Side-chain choices for a nanobody against a Christiangramia ferredoxin subunit

How does a binder grip a surface made largely of polar side chains and exposed backbone, with scattered hydrophobic patches? Each polar group it buries gives up water and needs a new partner. That is the problem posed by this site of strands and loops on the nitrite reductase/ring-hydroxylating ferredoxin subunit from Christiangramia.

Target sequence: MNYGISLNKCKKFNLLEQLYYFRLNTIYMKKLLSLLTVYVLLTACSGSDDSFNNNPNLADLNFRFQVNLSLPEYNNLQFPGNAYATYNYGVKGVVIYNINNDQYVAFELSDPNHPPRSCSAMTLNGVIATCNCDDNSYNVITGQLSEGEGEYGMKPYRVEKSGNMLQVFN

Starting nanobody (VHH, 118 residues): EVQLVESGGGVVQPGGSLRLSCAASGFTISDYNMAWYRQAAGIERELIASILSSGLLFYVDSVKGRFTISRDNSENTMYLQMNSLRAEDTGLYYCARQDMEYWGKMYWGQGTLVTVSS

Co-folded model of the target and the binder:
């Protein structure tokens, strides 16, 4: 058998087989690419899922502030079971609650269940935040609706503790 | 799909007991903050008890010492043991899940009716 002829026939046969396999794989890859494109578009429209979980009543504001627990203003925050409200950050304010000195939670004080108004800056009494617009109230320990109706509990913010300093941010 | 199905409601005399169940599907119950709510006729829905993902428990004063919230993670079910029931405990009882990672969205069950009457 001539080496050159056998090699050329094997290459052509292999090329035809690989073209046939490539054609099948191309159809399969086009279907996979189409499915992947639809999946990417669904996840890009699920970037609309960021708006799917988004509360249209609340702006998503960037903020970060510090709480020095050693200062007299924050004395109650040194003890588990206590909350502190500030109206200088967030949409209408931020409440911070001490769970156990290592874990703190923070929530938005704008009532999440209607558009913000002057009356929707919730008033804190103990661990209950009450909206002055419609008497919705929320437990600031969990952010859950305490009394009233609505699709949302309180918007959570992040709290990180380092020594006697809290970092509260969105 | 997140689903919450309450059961165990019924009619009971004052001083009696009931145990409510909330079967959860579409998520692991121990990963979320869970709660029981009640709604009496003509009154807004009120939070009565919570169990946090950490296992921390919270009760409103009106049910402390009478109600016990718990969960069974192997059954993916939350419970409310209600003892020493009173007429004012009458209402629809809802279980709820709060999504703490996002915008605080609440997920509600359909409710189970508890009637305390002589």
């Amino acid at each position: 058998m001539n080496y050159g002829i056998s090699l050329n026939k094997c290459k052509k046969f292999n090329l035809l087989e690989q073209l046939y396999y490539f054609r099948l794989n191309t159809i399969y890859m086009k279907k996979l690419l189409s499915l992947l494109t639809v999946y990417v578009l669904l996840t890009a429209c699920s970037g609309s899922d960021d708006s799917f979980n988004n509360n249209p009543n609340l702006a998503d504001l960037n903020f970060r502030f510090q709480v020095n627990l050693s200062l007299p203003e924050y004395n109650n925050l040194q003890f588990p079971g206590n909350a502190y409200a500030t109206y200088n950050y967030g949409v209408k304010g931020v409440v911070i609650y001490n769970i156990n000195n290592d874990q703190y939670v923070a929530f938005e004080l704008s009532d999440p269940n209607h558009p913000p108004r002057s009356c929707s800056a919730m008033t804190l009494n103990g661990v209950i935040a009450t909206c002055n617009c419609d008497d919705n109230s929320y437990n600031v320990i969990t952010g859950q609706l305490s009394e009233g109706e609505g699709e949302y509990g309180m918007k959570p913010y992040r709290v990180e503790k380092s020594g006697n300093m809290l970092q509260v941010f969105n | 799909e997140v689903q919450l199905v309450e059961s165990g409601g019924g009619v009971v005399q004052p001083g009696g007991s009931l145990r409510l169940s909330c079967a959860a599907s579409g998520f692991t119950i121990s990963d979320y903050n869970m709660a029981w709510y009640r709604q009496a006729a003509g009154i807004e829905r009120e939070l009565i008890a919570s169990i946090l993902s950490s296992g921390l428990l919270f009760y409103v004063d009106s049910v402390k010492g009478r109600f016990t919230i718990s969960r069974d993670n192997s059954e993916n079910t939350m419970y409310l043991q209600m003892n020493s029931l009173r007429a004012e405990d009458t209402g629809l009882y809802y279980c709820a899940r709060q999504d703490m990672e996002y915008w605080g969205k609440m997920y509600w069950g359909q409710g189970t009716l508890v009637t305390v009457s002589s």

Nothing here is measured: structures and outcomes alike are computed predictions. Numbering runs sequentially along each chain and follows no antibody scheme. Each variant is made from, and compared with, the current lead, the best design so far.

1. Q: Is the F58->Y variant predicted to be the better binder here? A: Yes, predicted better. In CDR2, F58 rests against target I141. Tyrosine keeps that contact and also reaches target N139, while binder Y102 gains a backbone hydrogen bond to target K155. A ring with a polar tip plausibly suits a spot where a hydrophobic side chain adjoins an amide. This variant becomes the current lead.

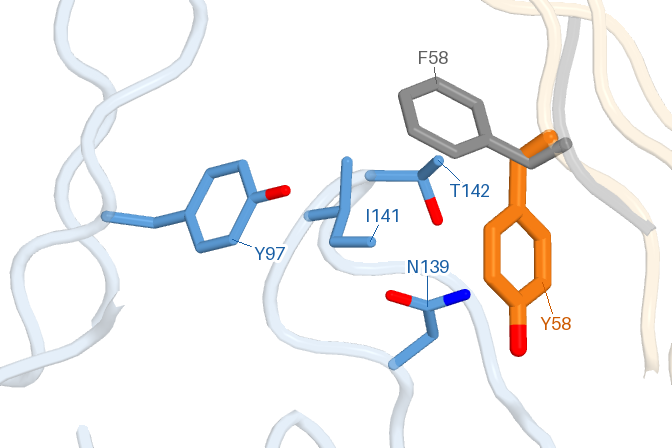
F58->Y beside target Y97, N139, I141 and T142, with the old side chain gray, the new one orange and target residues blue. The close-ups each come from a single predicted structure, whose polar contacts are dashed; the text goes by what most predictions agree on, which may be fewer bonds.

2. Q: Would you say W103->G pushes affinity up or down? A: Up, by prediction. This CDR3 tryptophan hydrogen-bonds to target N54 and lies against N54, N55, D60 and K155, whereas glycine only grazes the target loops. Lost contacts do not explain a gain, though glycine may let CDR3 adopt a more comfortable shape. G103 is carried forward.

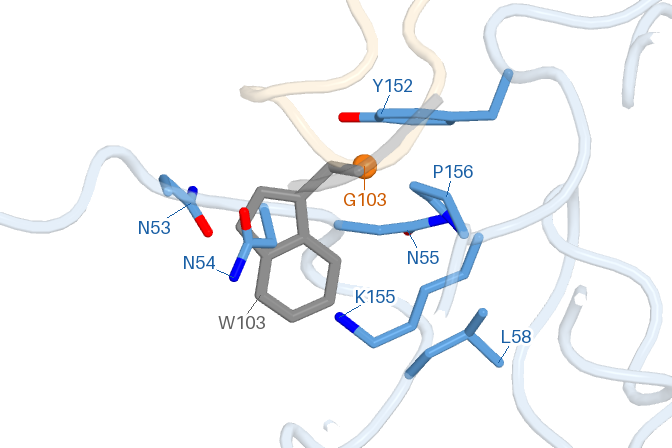
W103->G among target N53, N54, N55, L58, Y152, K155 and P156.

3. Q: Is predicted binding diminished in the M106->F variant? A: Yes, diminished. M106 in CDR3 fits against target E151, Y152 and G153. Phenylalanine keeps the backbone hydrogen bond with E151 but trades packing there for contact with target Q144 and L145. A flexible chain may follow this surface better than a rigid ring. M106 stays.

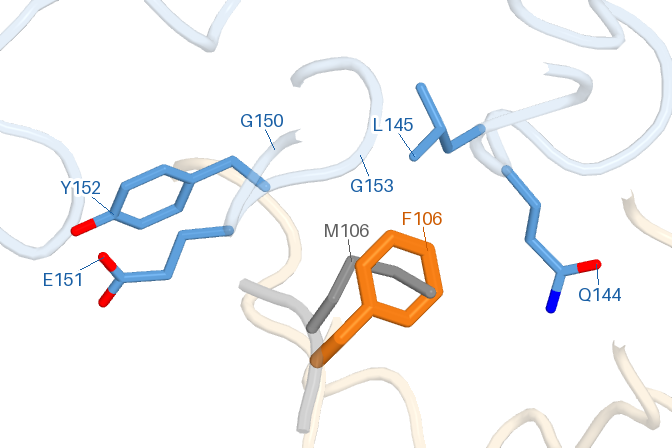
M106->F with target Q144, L145, E151, Y152 and G153.

4. Q: Tighter or looser binding after L52->Y? A: Far looser, as modelled. L52 in CDR2 leans on target T142. The tyrosine variant has no reliable placement on the target, so we can only infer that the longer, stiffer side chain lacks room. Leucine is retained.

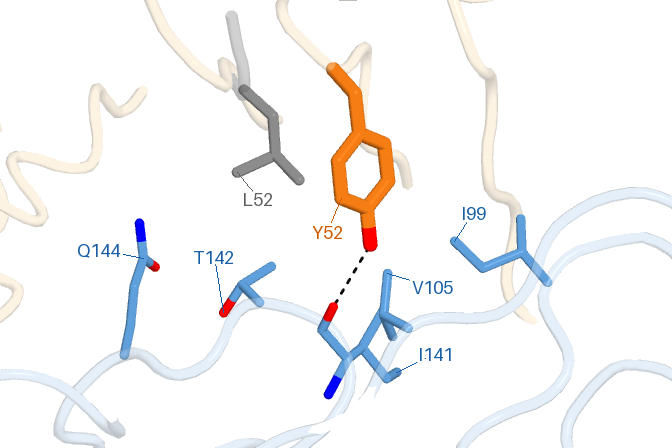
L52->Y near target I99, V105, I141, T142 and Q144.

5. Q: In deciding what to keep, should we expect S50->R to bind worse than the current lead? A: Yes, it is expected to bind much worse. The small CDR2 serine hydrogen-bonds to target Q144, and with arginine no dependable complex emerges. Arginine can donate hydrogen bonds too, but is probably too long for a partner within a serine's reach. S50 remains.

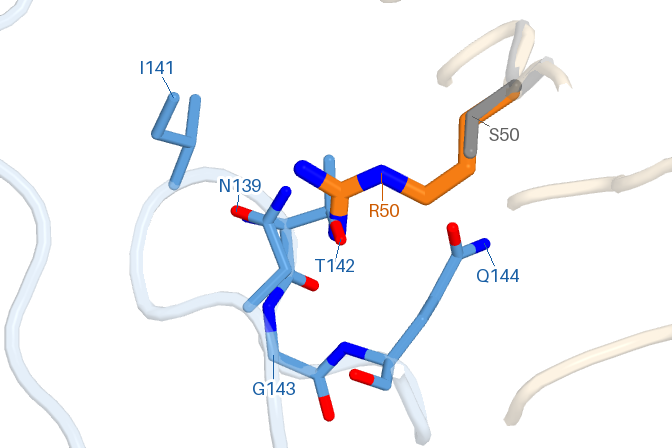
S50->R laid onto the earlier design's pose, with target N139, I141, T142, G143 and Q144.

6. Q: Is the K105->V variant going to bind worse? A: Yes, far worse in the prediction. K105 in CDR3 lies along target E151 and Y152 and forms a salt bridge with E151. The valine variant's binding geometry is uncertain. A short, branched, neutral side chain gives up both reach and charge, and either loss could matter. We keep lysine.

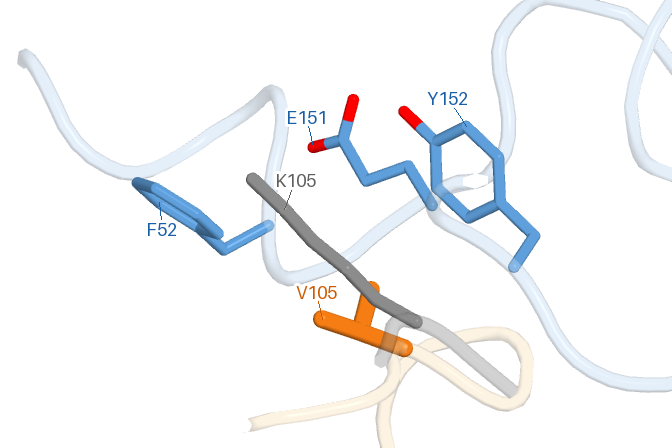
K105->V beside target F52, E151 and Y152.

7. Q: Is Y58->S predicted to give the better binder? A: No, predicted far worse. In the current lead, this CDR2 tyrosine hydrogen-bonds to target N139 and covers N139, I141 and T142. With serine, the nanobody cannot be placed with confidence. A hydroxyl apparently achieves little without the ring that positions it and supplies the packing. Y58 stays.

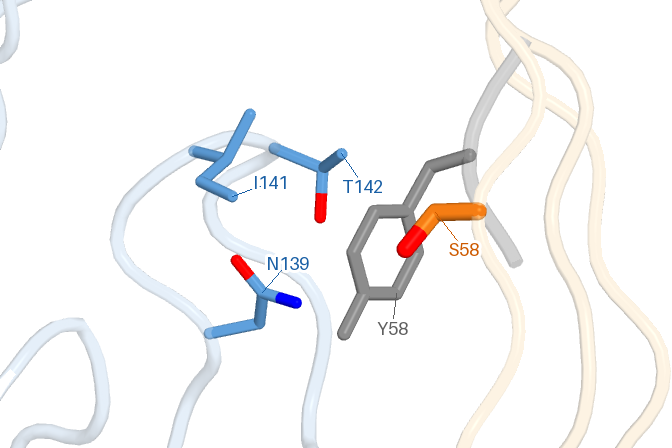
Y58->S with target N139, I141 and T142.

8. Q: In your opinion, does M100->F move affinity up or down? A: Down, as computed. Both side chains at this CDR3 position touch target F107 and P156, so the contacts leave the difference unexplained. Methionine may simply adapt better to those rings, and it is kept.

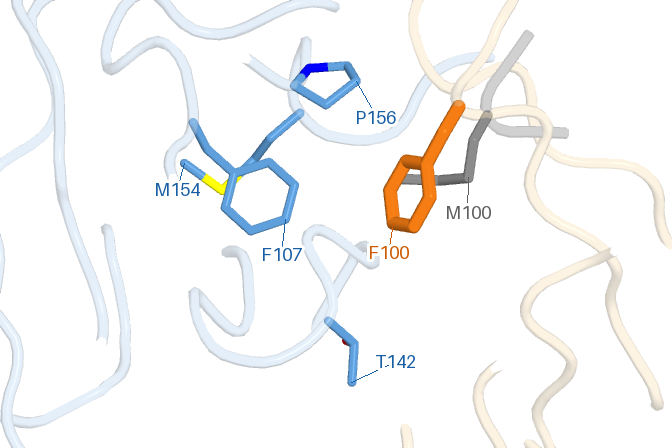
M100->F near target F107, T142, M154 and P156.

9. Q: Is binding diminished in the Y58->F variant? A: Yes, predicted binding is diminished. Phenylalanine still meets target N139 and I141, but the hydrogen bond to N139 and the contact with T142 disappear, and binder L56 loses touch with target I99. The penalty is milder than with serine, suggesting that the ring provides the foundation and the hydroxyl adds to it. Tyrosine remains.

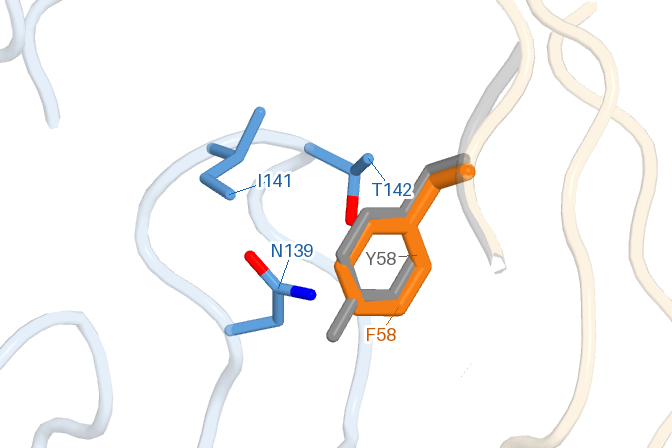
Y58->F beside target N139, I141 and T142.

10. Q: Tighter or looser after G103->M? A: Much looser, by prediction. G103 only brushes target N54, N55 and the loop from Y152 to P156, and the methionine variant yields no trustworthy arrangement. Glycine now ranks above both methionine and tryptophan, perhaps through its backbone freedom. Size alone cannot be the reason, since the larger tryptophan does find a place against the target. G103 is kept.

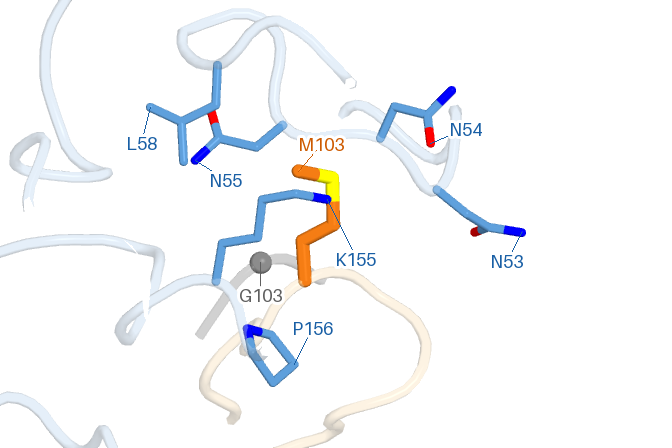
G103->M among target N53, N54, N55, L58, K155 and P156.

11. Q: As we choose what to keep, should M34->S bind worse than the current lead? A: No, it is predicted to bind better. Either side chain at this CDR1 position makes only marginal contact with target Q144, so the interface offers no explanation. An indirect effect on how the nanobody's loops sit is possible. S34 joins the current lead.

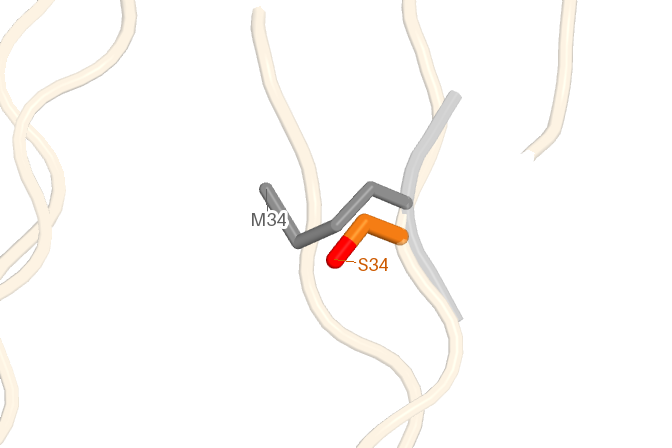
M34->S, with no target residue close enough to be drawn.

12. Q: Is the Y102->R variant going to bind worse? A: No, better, as modelled. Y102 in CDR3 rests on target N53, whereas arginine hydrogen-bonds to the backbone of target D49. Its long reach and positive charge plausibly suit this acidic stretch, although no salt bridge is seen. R102 is carried forward.

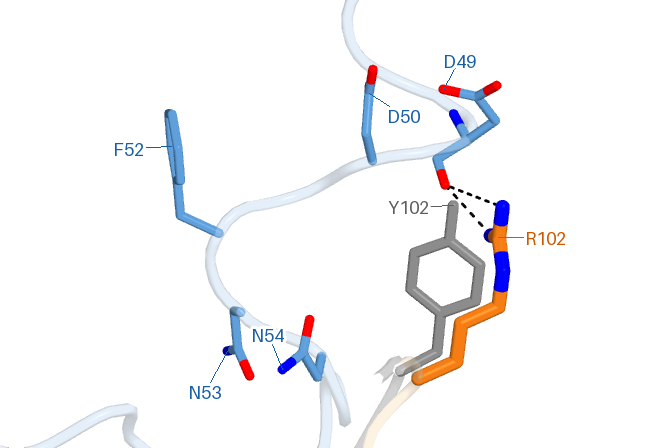
Y102->R with target D49, D50, F52, N53 and N54.

13. Q: Is the L56->F variant predicted to be the better binder? A: No, predicted comparable. L56 in CDR2 touches target I99. Phenylalanine adds target I141, and binder R45 gains packing and a salt bridge with target E149. The added contacts bring no clear advantage, a reminder that a busier interface need not be a better one. L56 stays.

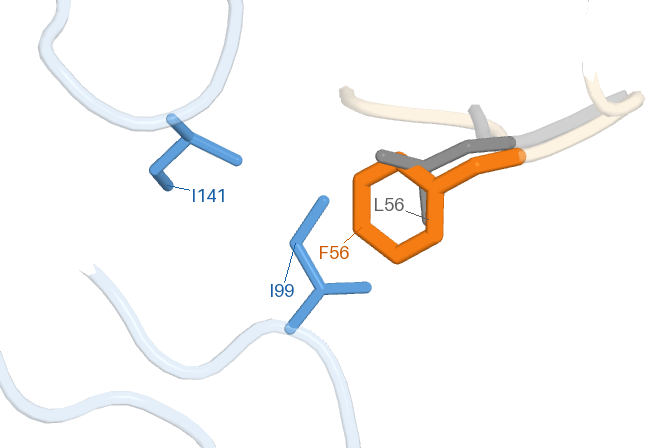
L56->F beside target I99 and I141.

14. Q: Which way do you think Q98->Y pushes predicted affinity? A: Neither direction, it seems. Q98 in CDR3 hydrogen-bonds to target Q144 and to the backbone of T142 and G143. Tyrosine instead lies against target F107, G143, Q144 and G153 and hydrogen-bonds to the backbone of M154. Binder N33, L47 and M106 gain contacts with target T142, N139 and Q144 respectively, while binder M100 loses target F107. Gains and losses appear to cancel, and Q98 is retained.

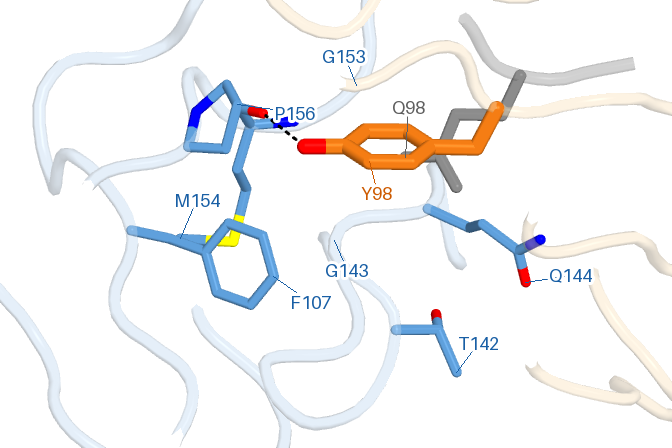
Q98->Y among target F107, T142, G143, Q144, G153 and M154.

15. Q: Is binding diminished in the Q98->R variant? A: Yes, greatly diminished in the prediction. Glutamine's hydrogen bonds to target T142, G143 and Q144 give way to a complex too uncertain to interpret. Since bulky tyrosine is tolerated, arginine's charge or shape is a likelier cause than volume alone. The current lead is unchanged.

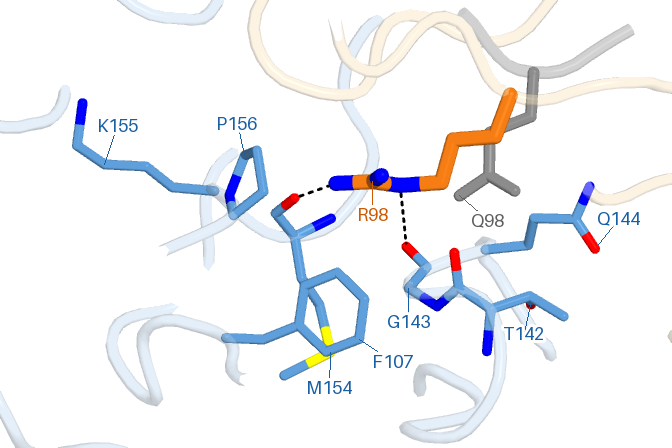
Q98->R near target F107, T142, G143, Q144, M154 and K155.

The best design overall carries M34->S + F58->Y + Y102->R + W103->G. It is predicted to bind far better than the start, with a confidently modelled interface.

Final sequence: EVQLVESGGGVVQPGGSLRLSCAASGFTISDYNSAWYRQAAGIERELIASILSSGLLYYVDSVKGRFTISRDNSENTMYLQMNSLRAEDTGLYYCARQDMERGGKMYWGQGTLVTVSS

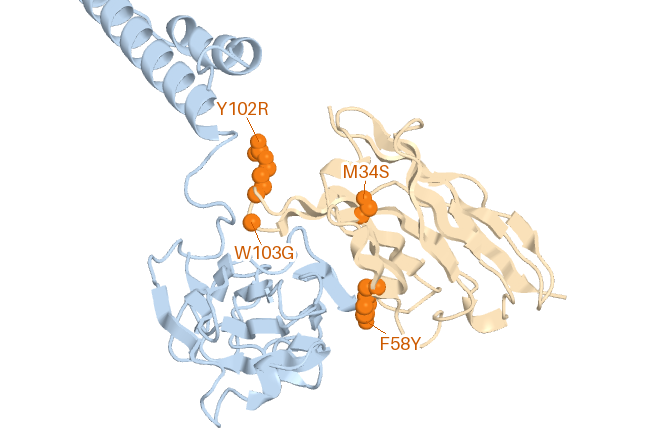
The whole final complex, with the target pale blue, the binder pale orange and side chains that differ from the start as orange spheres.

What, then, does this target want from a binder? In the modelled complex, its exposed backbone finds partners: framework Y37, E44, R45 and L47 hydrogen-bond along target L145 to G148, while CDR3 G104 and M106 pair with target G153 and E151.

In CDR2, the predictions favor a hydroxyl-bearing ring at 58 facing target N139, a small polar residue at 50 facing target Q144, and leucine at 52, with either leucine or phenylalanine at 56. In CDR3, they favor a neutral hydrogen-bonding side chain at 98, flexible methionines at 100 and 106, arginine at 102, glycine at 103 and lysine at 105. Serine is preferred at 34 in CDR1, for reasons the contacts do not reveal.

The predictions weigh most heavily against arginine at 50 or 98, tyrosine at 52, serine at 58, methionine at 103 and valine at 105, and less heavily against phenylalanine at 58, 100 or 106 and tryptophan at 103.